Mutational analysis of a minibinder against a streptococcal MutT/NUDIX protein

Target, a MutT/NUDIX family protein from Streptococcaceae: MADYIKWLRSKVGHQQIITVALVAFLENENGEVLLQKRMDSGLWDLPGGCLELGETLEEALRREVYEETGSNDFEILKQFATYNWGDFSYPNGDKVQPIDICYVCKISKKSIDLEYQDEETKALAWVNLKTDNKPLFNPKMQQAINDYLKMEV

Starting minibinder, 89 residues: QLLEDYFDSKEQFEKALKKAEEVIKALEEGDYSEAYRIIMQFATSLPNSKNSSGFFEVIKELAKEKSPEMAKIYEDFVEKYFDGYFRLH

Structure prediction before any mutation:
Amino acid sequence: MADYIKWLRSKVGHQQIITVALVAFLENENGEVLLQKRMDSGLWDLPGGCLELGETLEEALRREVYEETGSNDFEILKQFATYNWGDFSYPNGDKVQPIDICYVCKISKKSIDLEYQDEETKALAWVNLKTDNKPLFNPKMQQAINDYLKMEV
Amino acid sequence: QLLEDYFDSKEQFEKALKKAEEVIKALEEGDYSEAYRIIMQFATSLPNSKNSSGFFEVIKELAKEKSPEMAKIYEDFVEKYFDGYFRLH
């Protein structure tokens, strides 16, 4: 699959574009959620990434989770929120309006090898989001975490 | 200047300047992961792209004021770590 955003940038340069990303809250049997420590920044993120042309939303979610964790052995339970984070610019001049679509997922702890690594993932960890604060790659994701926690009874 | 063109208050500009100084210090020490972290944490905390663009301009100007060598270091850093299509997620 071609990199859609790279292709779009080749056509529009730095102009503002809308991006759509799929985000997985992978919850295990202990109520912990899987986070990844990104290789590029050493900051923590929920597994996810951008929609490519020709994919359904769930196909993109599964592709991104597999790329980042090595596992496709999980159940997608529901789409719980959509966030429009507003306009943002990068140091290279690129402008975006990111849309994040967030899913609740269930996964067995045994389905994840915490020692899994690839070029993008420095570490994986099970995190109790109620008690732990990891420094987030995208601080705006704290709103999604707060909303996720409100859904738990 | 930068305050009037990019920022909503003097207070916002002064915070951006402090963070930009931290970025320059990290780059001086060769800690590119730390420079990246500071940039992304602060930039994503700002309300809009005008403010974040202003923050990047402040860093650029501080690097130039420091030396031509630091300005080149910042330029190369941006090219390497923000190489045309960075995704927030």
């Amino acid at each position: 699959m071609a990199d859609y955003i790279k292709w779009l940038r080749s056509k529009v340069g730095h102009q503002q574009i809308i991006t759509v990303a799929l985000v997985a809250f992978l919850e295990n049997e202990n109520g912990e959620v899987l986070l990844q420590k990104r290789m590029d920044s050493g900051l923590w993120d929920l597994p996810g990434g951008c929609l490519e042309l020709g994919e359904t939303l769930e196909e993109a979610l599964r592709r991104e989770v597999y790329e980042e964790t090595g596992s496709n052995d999980f159940e997608i339970l529901k789409q719980f929120a959509t966030y429009n984070w507003g306009d943002f610019s990068y140091p290279n001049g690129d402008k975006v309006q990111p849309i994040d679509i967030c899913y609740v997922c269930k996964i067995s702890k045994k389905s994840i090898d915490l020692e899994y690594q690839d070029e993008e993932t420095k570490a994986l960890a099970w995190v109790n989001l109620k008690t732990d604060n990891k420094p987030l790659f995208n601080p705006k994701m704290q709103q999604a975490i707060n909303d996720y926690l409100k859904m738990e009874v | 200047q930068l305050l009037e063109d990019y920022f909503d208050s003097k207070e916002q500009f002064e915070k951006a300047l402090k963070k930009a100084e931290e970025v320059i210090k990290a780059l001086e020490e060769g800690d590119y992961s730390e420079a990246y972290r500071i940039i992304m944490q602060f930039a994503t905390s700002l309300p809009n792209s005008k403010n974040s663009s202003g923050f990047f301009e402040v860093i650029k100007e501080l690097a130039k004021e420091k030396s031509p060598e630091m300005a080149k270091i910042y330029e190369d850093f941006v090219e390497k770590y923000f190489d045309g299509y960075f995704r927030l997620h």

The site centered on the target's Phe88–Tyr90 strand and the adjoining Pro91–Asn92 loop, where binder helices 3, 4 and 5 converged. Helix 3 also reached target Ser41, Leu43 and Phe137, while the binder's C-terminal tail extended toward target Gly48 and Cys50. All structures and binding effects here were computed, not measured. Each mutant was built on and compared with the reference, the best design up to that point.

With p.Tyr36Phe and p.Arg37Met in helix 3, affinity was predicted to stay put, and neither was kept. Phenylalanine lay against target Ser41 and Phe137 as tyrosine had, and methionine took over arginine's contact with target Leu43. The hydroxyl and the charge seemed dispensable, at least when removed together.

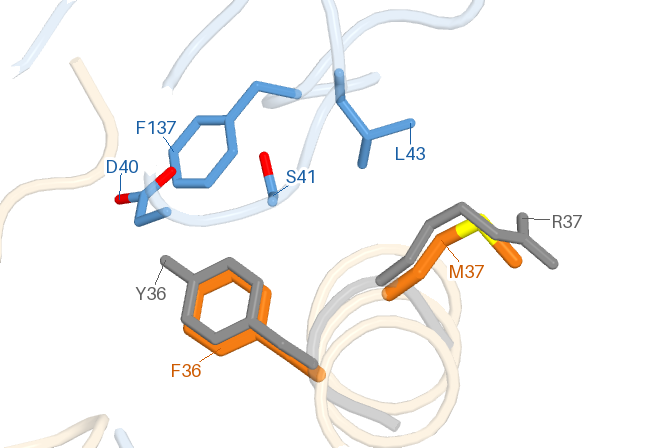
The p.Tyr36Phe and p.Arg37Met mutations, with old side chains gray, new ones orange, and target Asp40, Ser41, Leu43 and Phe137 blue. Dashes in these pictures mark polar contacts in a single prediction; only those that persist from model to model count as bonds in the text.

The p.Gln41Phe mutant gave predicted parity and was set aside. The helix 3 glutamine had only grazed target Pro139, whereas the ring rested on it, and binder His89 gained a hydrogen bond to target Asp100. Aromatic rings often sit well on proline, but this one brought no evident benefit.

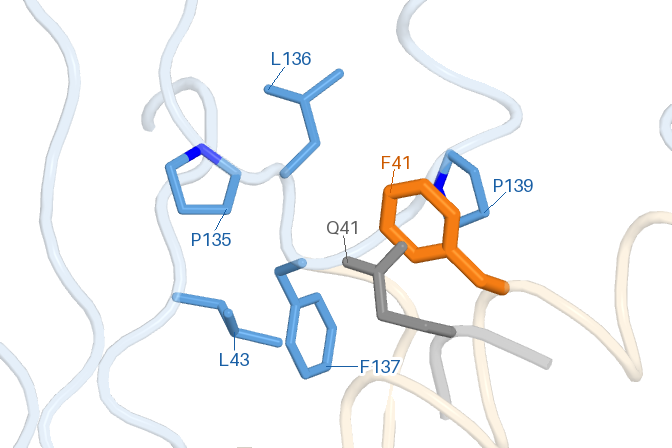
The p.Gln41Phe mutation beside target Leu43 and Pro135, Leu136, Phe137 and Pro139.

The p.Ser52Asn mutant, in helix 4, was modelled as the tighter binder and became the reference. Serine had hydrogen-bonded to target Ser89. Asparagine bonded to that residue's backbone and settled against target Phe88 and Ser89, so the longer amide probably reached the strand more effectively.

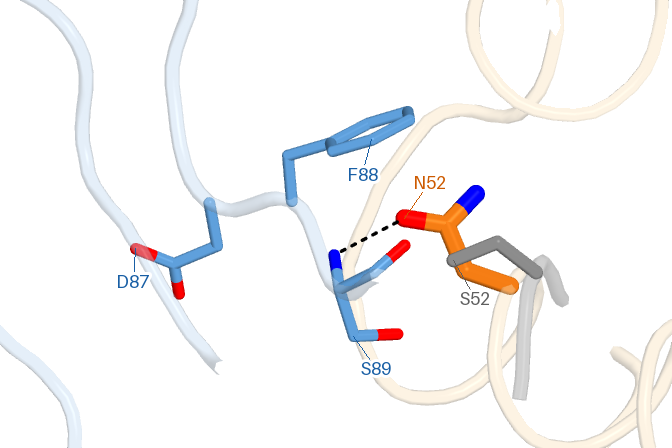
The p.Ser52Asn mutation with target Asp87, Phe88 and Ser89.

For p.His89Arg, at the binder's C-terminus, computed affinity was similar to the reference's, and histidine stayed. It had hydrogen-bonded to target Asp45 and touched Gly48. Arginine formed a salt bridge with target Asp45, bonded to the Leu46 backbone and contacted Ala21, Val23 and Asp100. The cost of burying its charge may have offset these gains.

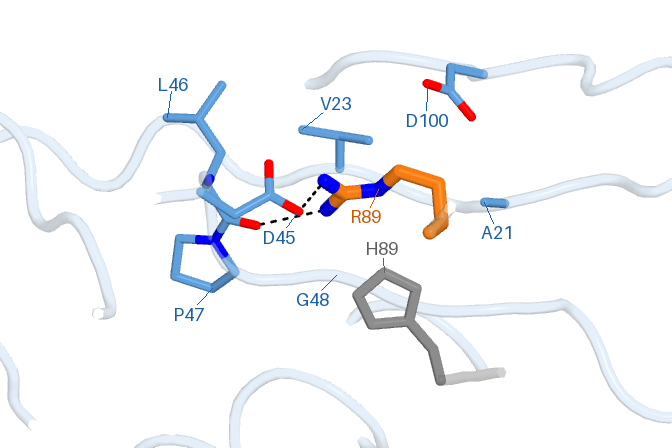
The p.His89Arg mutation among target Ala21, Val23, Asp45, Leu46, Gly48 and Asp100, with the old binder superposed on the new pose.

Introducing p.Ser53Glu and p.Phe56Tyr into helix 4 raised predicted affinity, and both were carried forward. Glutamate preserved serine's hydrogen bond to target Ser89 and added packing there. Tyrosine covered target Ser89, Tyr90 and Pro91 as phenylalanine had, while adding a hydrogen bond to the Ser89 backbone. Other contacts shifted too: binder Leu46 gained a backbone hydrogen bond to target Lys140, and binder Ser49 lost one to target Ser89. A closer grip on the strand plausibly helped, though the two mutations' contributions could not be separated.

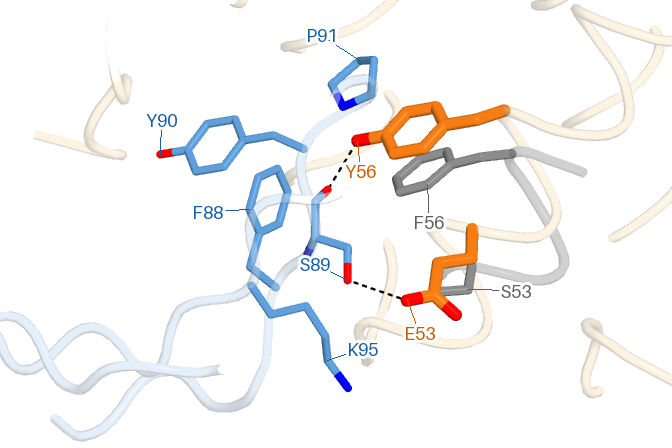
The p.Ser53Glu and p.Phe56Tyr mutations along target Phe88, Ser89, Tyr90 and Pro91.

Against this reference, the mutant carrying p.Gln41Tyr and p.Phe86Met was expected to bind equally well and was not adopted. Tyrosine extended glutamine's contact with target Leu43 to Leu136 and Pro139. In the tail, methionine retained phenylalanine's packing and backbone hydrogen bond with target Tyr90, while binder His89 lost its bond to the target Leu46 backbone. Again, a ring at binder position 41 added contact without an apparent return.

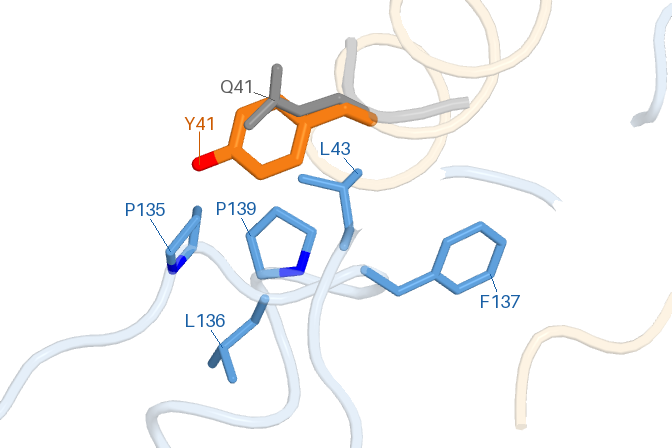
The p.Gln41Tyr mutation near target Leu43, Leu136, Phe137 and Pro139.

With p.Tyr74Lys and p.Tyr85Phe, predicted affinity held steady, so the reference stood. Tyr74, in binder helix 5, had scarcely reached target Pro91, and lysine found no lasting partner. In the tail, phenylalanine kept tyrosine's contact with target Lys6 and added Arg9. Binder Val78 parted from target Asn92, and binder His89 lost its bond to target Leu46, so small gains and losses may have cancelled.

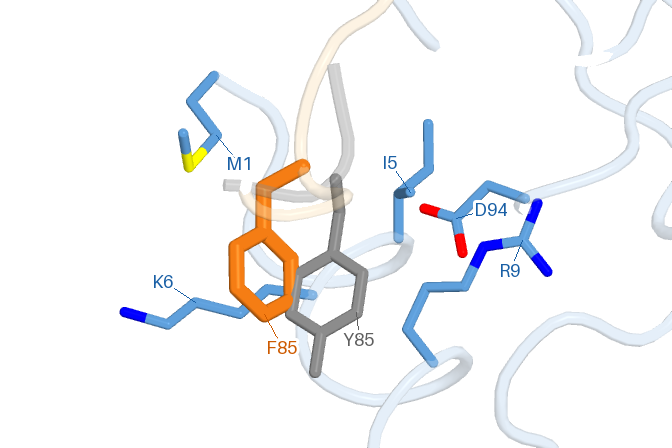
The p.Tyr85Phe mutation beside target Ile5, Lys6 and Arg9.

The p.Phe86Val mutation brought a predicted gain in affinity and joined the reference. Both tail residues leaned on target Tyr90 and hydrogen-bonded to it through their backbone, so the contacts did not explain the result. Since methionine had shown no benefit in its double mutant, valine's compact, branched shape may have suited the tail's conformation.

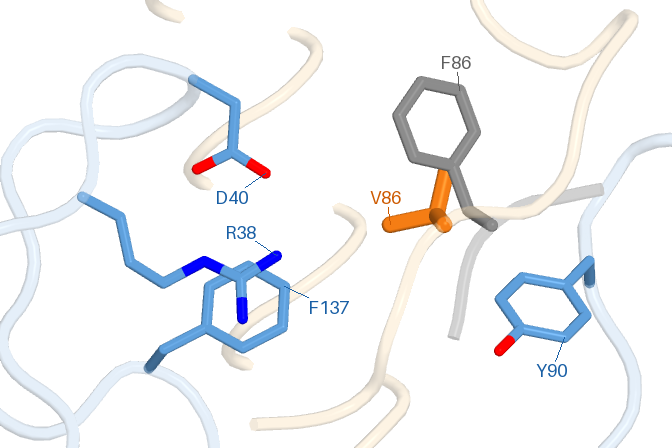
The p.Phe86Val mutation with target Arg38, Asp40, Tyr90 and Phe137.

The p.Arg37Ala mutant was computed to bind more tightly and replaced the reference. Arginine had rested on target Leu43, whereas alanine met target Ser41. A short side chain perhaps let helix 3 sit more comfortably against this loop. Charge removal alone seemed a weaker explanation, because the earlier mutant containing the long, neutral methionine had gained nothing.

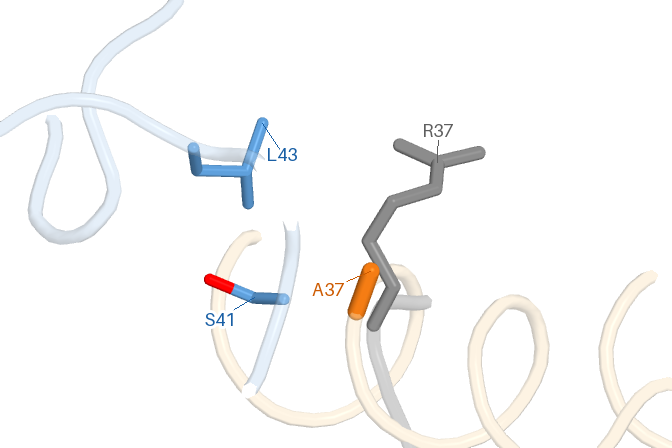
The p.Arg37Ala mutation facing target Ser41 and Leu43.

For p.His89Ser, modelled affinity was comparable to that of the reference, which was retained. Histidine by now contacted target Val23, Leu46, Gly48 and Met141, with hydrogen bonds to Asp45 and the Leu46 backbone. Serine offered only a hydrogen bond to target Asp100, and binder Arg87 lost its salt bridge to target Glu120. The terminal side chain apparently mattered less than its many neighbors suggested.

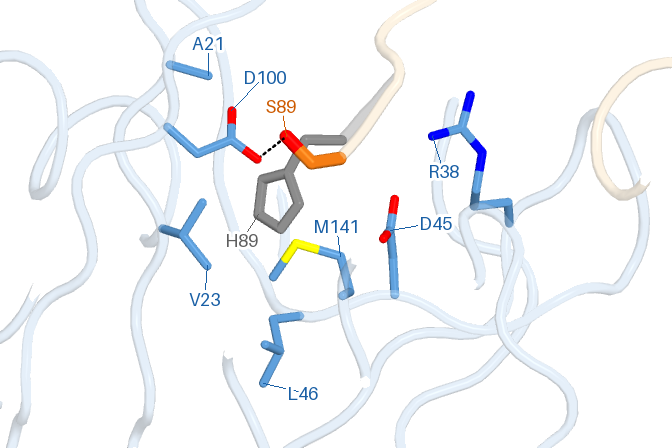
The p.His89Ser mutation among target Val23, Asp45, Leu46, Asp100 and Met141.

Introducing p.Thr44Met into helix 3 left predicted affinity about the same, and threonine remained. Both residues touched target Phe88 and Asn138 and made a backbone hydrogen bond to target Lys140. Methionine replaced threonine's bond to the target Phe137 backbone with packing on that residue, seemingly an even trade.

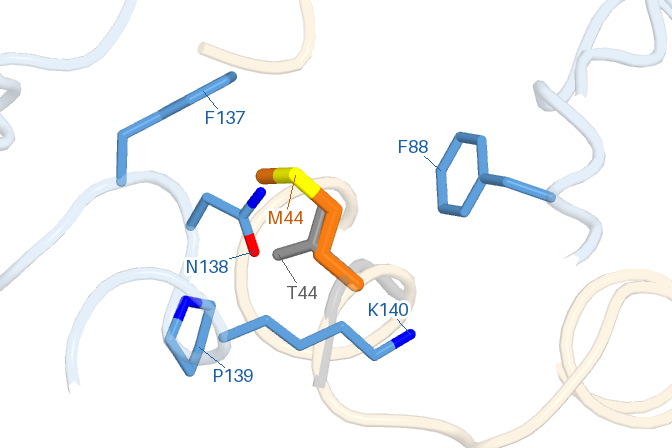
The p.Thr44Met mutation with target Phe88 and Phe137 through Lys140.

Relative to the reference, the tail mutant with p.Arg87Gly and p.Leu88Glu was predicted to be the weaker binder and was dropped. Arginine had formed salt bridges with target Glu68 and Glu120 and, despite the like charge, had lain against target Arg38 with a backbone hydrogen bond. Leucine had nestled among target Phe88, Tyr90 and Pro98, its backbone bonded to Asn138. Both replacements merely brushed the target, and binder Val86 and His89 also lost packing. Removing the charge pairs, loosening the backbone and putting a carboxylate at a hydrophobic patch could each have contributed.

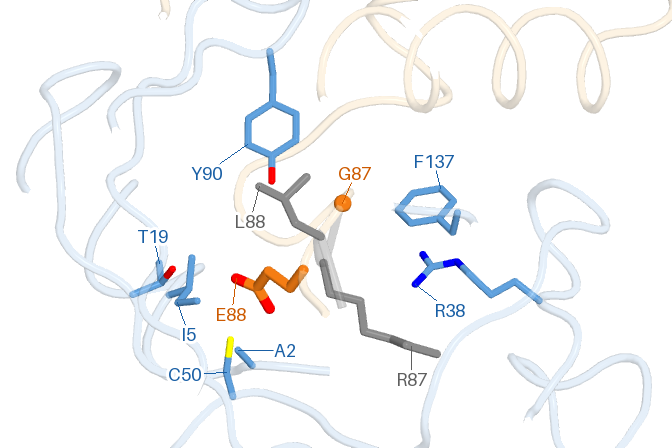
The p.Arg87Gly and p.Leu88Glu mutations with target Arg38, Cys50, Tyr90 and Phe137.

With p.Ala43Glu in helix 3, predicted affinity fell, so alanine was kept. Its methyl had sat on target Phe88, whereas glutamate contacted target Tyr90. Binder Met40 also lost target Phe88, and binder Tyr36 lost its hydrogen bond to target Asp40 and its packing on Ser41. New hydrogen bonds from binder Ser33 and Ser49 evidently did not compensate. The larger, charged side chain probably disturbed the helix's seating on the aromatic patch.

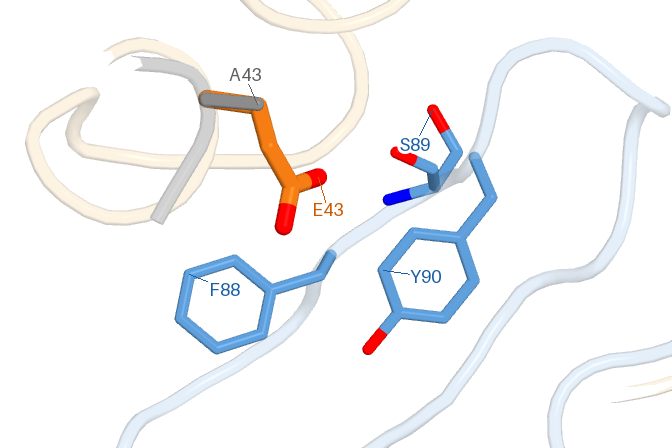
The p.Ala43Glu mutation beside target Phe88, Ser89 and Tyr90.

Pairing p.Tyr85Met with p.Leu88Val gave a predicted loss of affinity, and neither went forward. Tyrosine had contacted target Ile5 and Cys50, while methionine met Lys6 instead. Valine still touched target Phe88, Tyr90 and Pro98 but lacked leucine's backbone bond to Asn138. Binder Arg87 lost its salt bridges as well, suggesting a displaced tail, although either mutation might have been responsible.

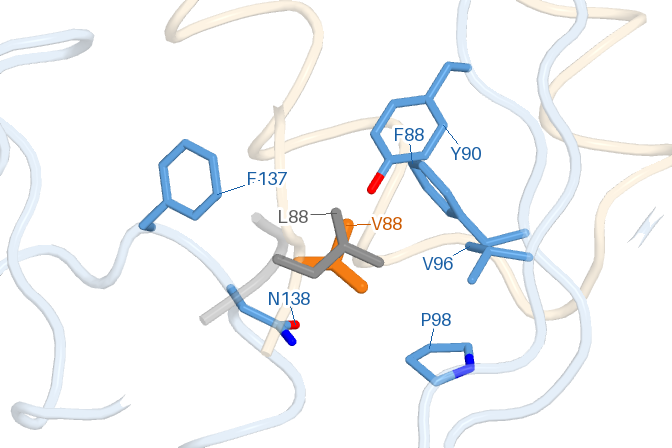
The p.Leu88Val mutation among target Phe88, Tyr90, Pro98 and Asn138.

The p.Ser49Asp mutant, in helix 4, was modelled as on par with the reference and did not replace it. Aspartate preserved serine's main-chain hydrogen bond with target Asp87 and its packing along Asp87–Ser89. It added a salt bridge to target Lys95, but repulsion from the nearby Asp87 may have balanced that attraction.

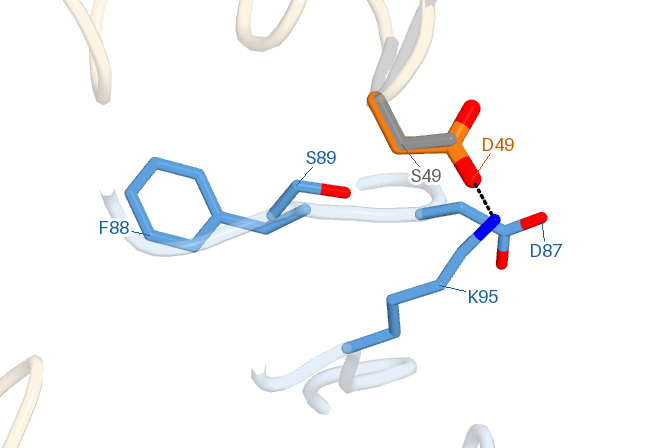
The p.Ser49Asp mutation near target Asp87, Phe88, Ser89 and Lys95.

The best design combined p.Arg37Ala, p.Ser52Asn, p.Ser53Glu, p.Phe56Tyr and p.Phe86Val. It was predicted to bind far better than the start, with a confidently modelled interface.

Its sequence: QLLEDYFDSKEQFEKALKKAEEVIKALEEGDYSEAYAIIMQFATSLPNSKNNEGFYEVIKELAKEKSPEMAKIYEDFVEKYFDGYVRLH

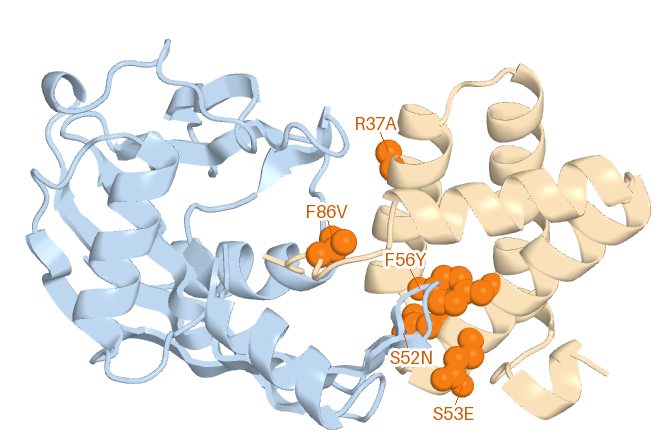
The whole final complex, with the target pale blue, the binder pale orange and side chains that differ from the start as orange spheres.

Overall, the predictions favored a binder that covered target Phe88, Tyr90 and Pro91 with nonpolar surface while hydrogen-bonding to target Ser89. Binder Met40, Ala43, Val78, Phe82 and Leu88 supplied much of that cover, and Asn52 and the jointly introduced Glu53 and Tyr56 supplied the bonds. Compact residues were preferred at binder positions 37 and 86, namely alanine and valine. In the tail, the models favored retaining an aromatic residue at 85, arginine at 87 near the target's glutamates and leucine at 88, though that evidence came from double mutants. Extra contacts at binder positions 41, 49 and 89 offered no predicted advantage, nor did methionine at 44. The changes to avoid were a large acidic side chain at binder position 43 and substitutions that dislodged the binder's Arg87–Leu88 segment.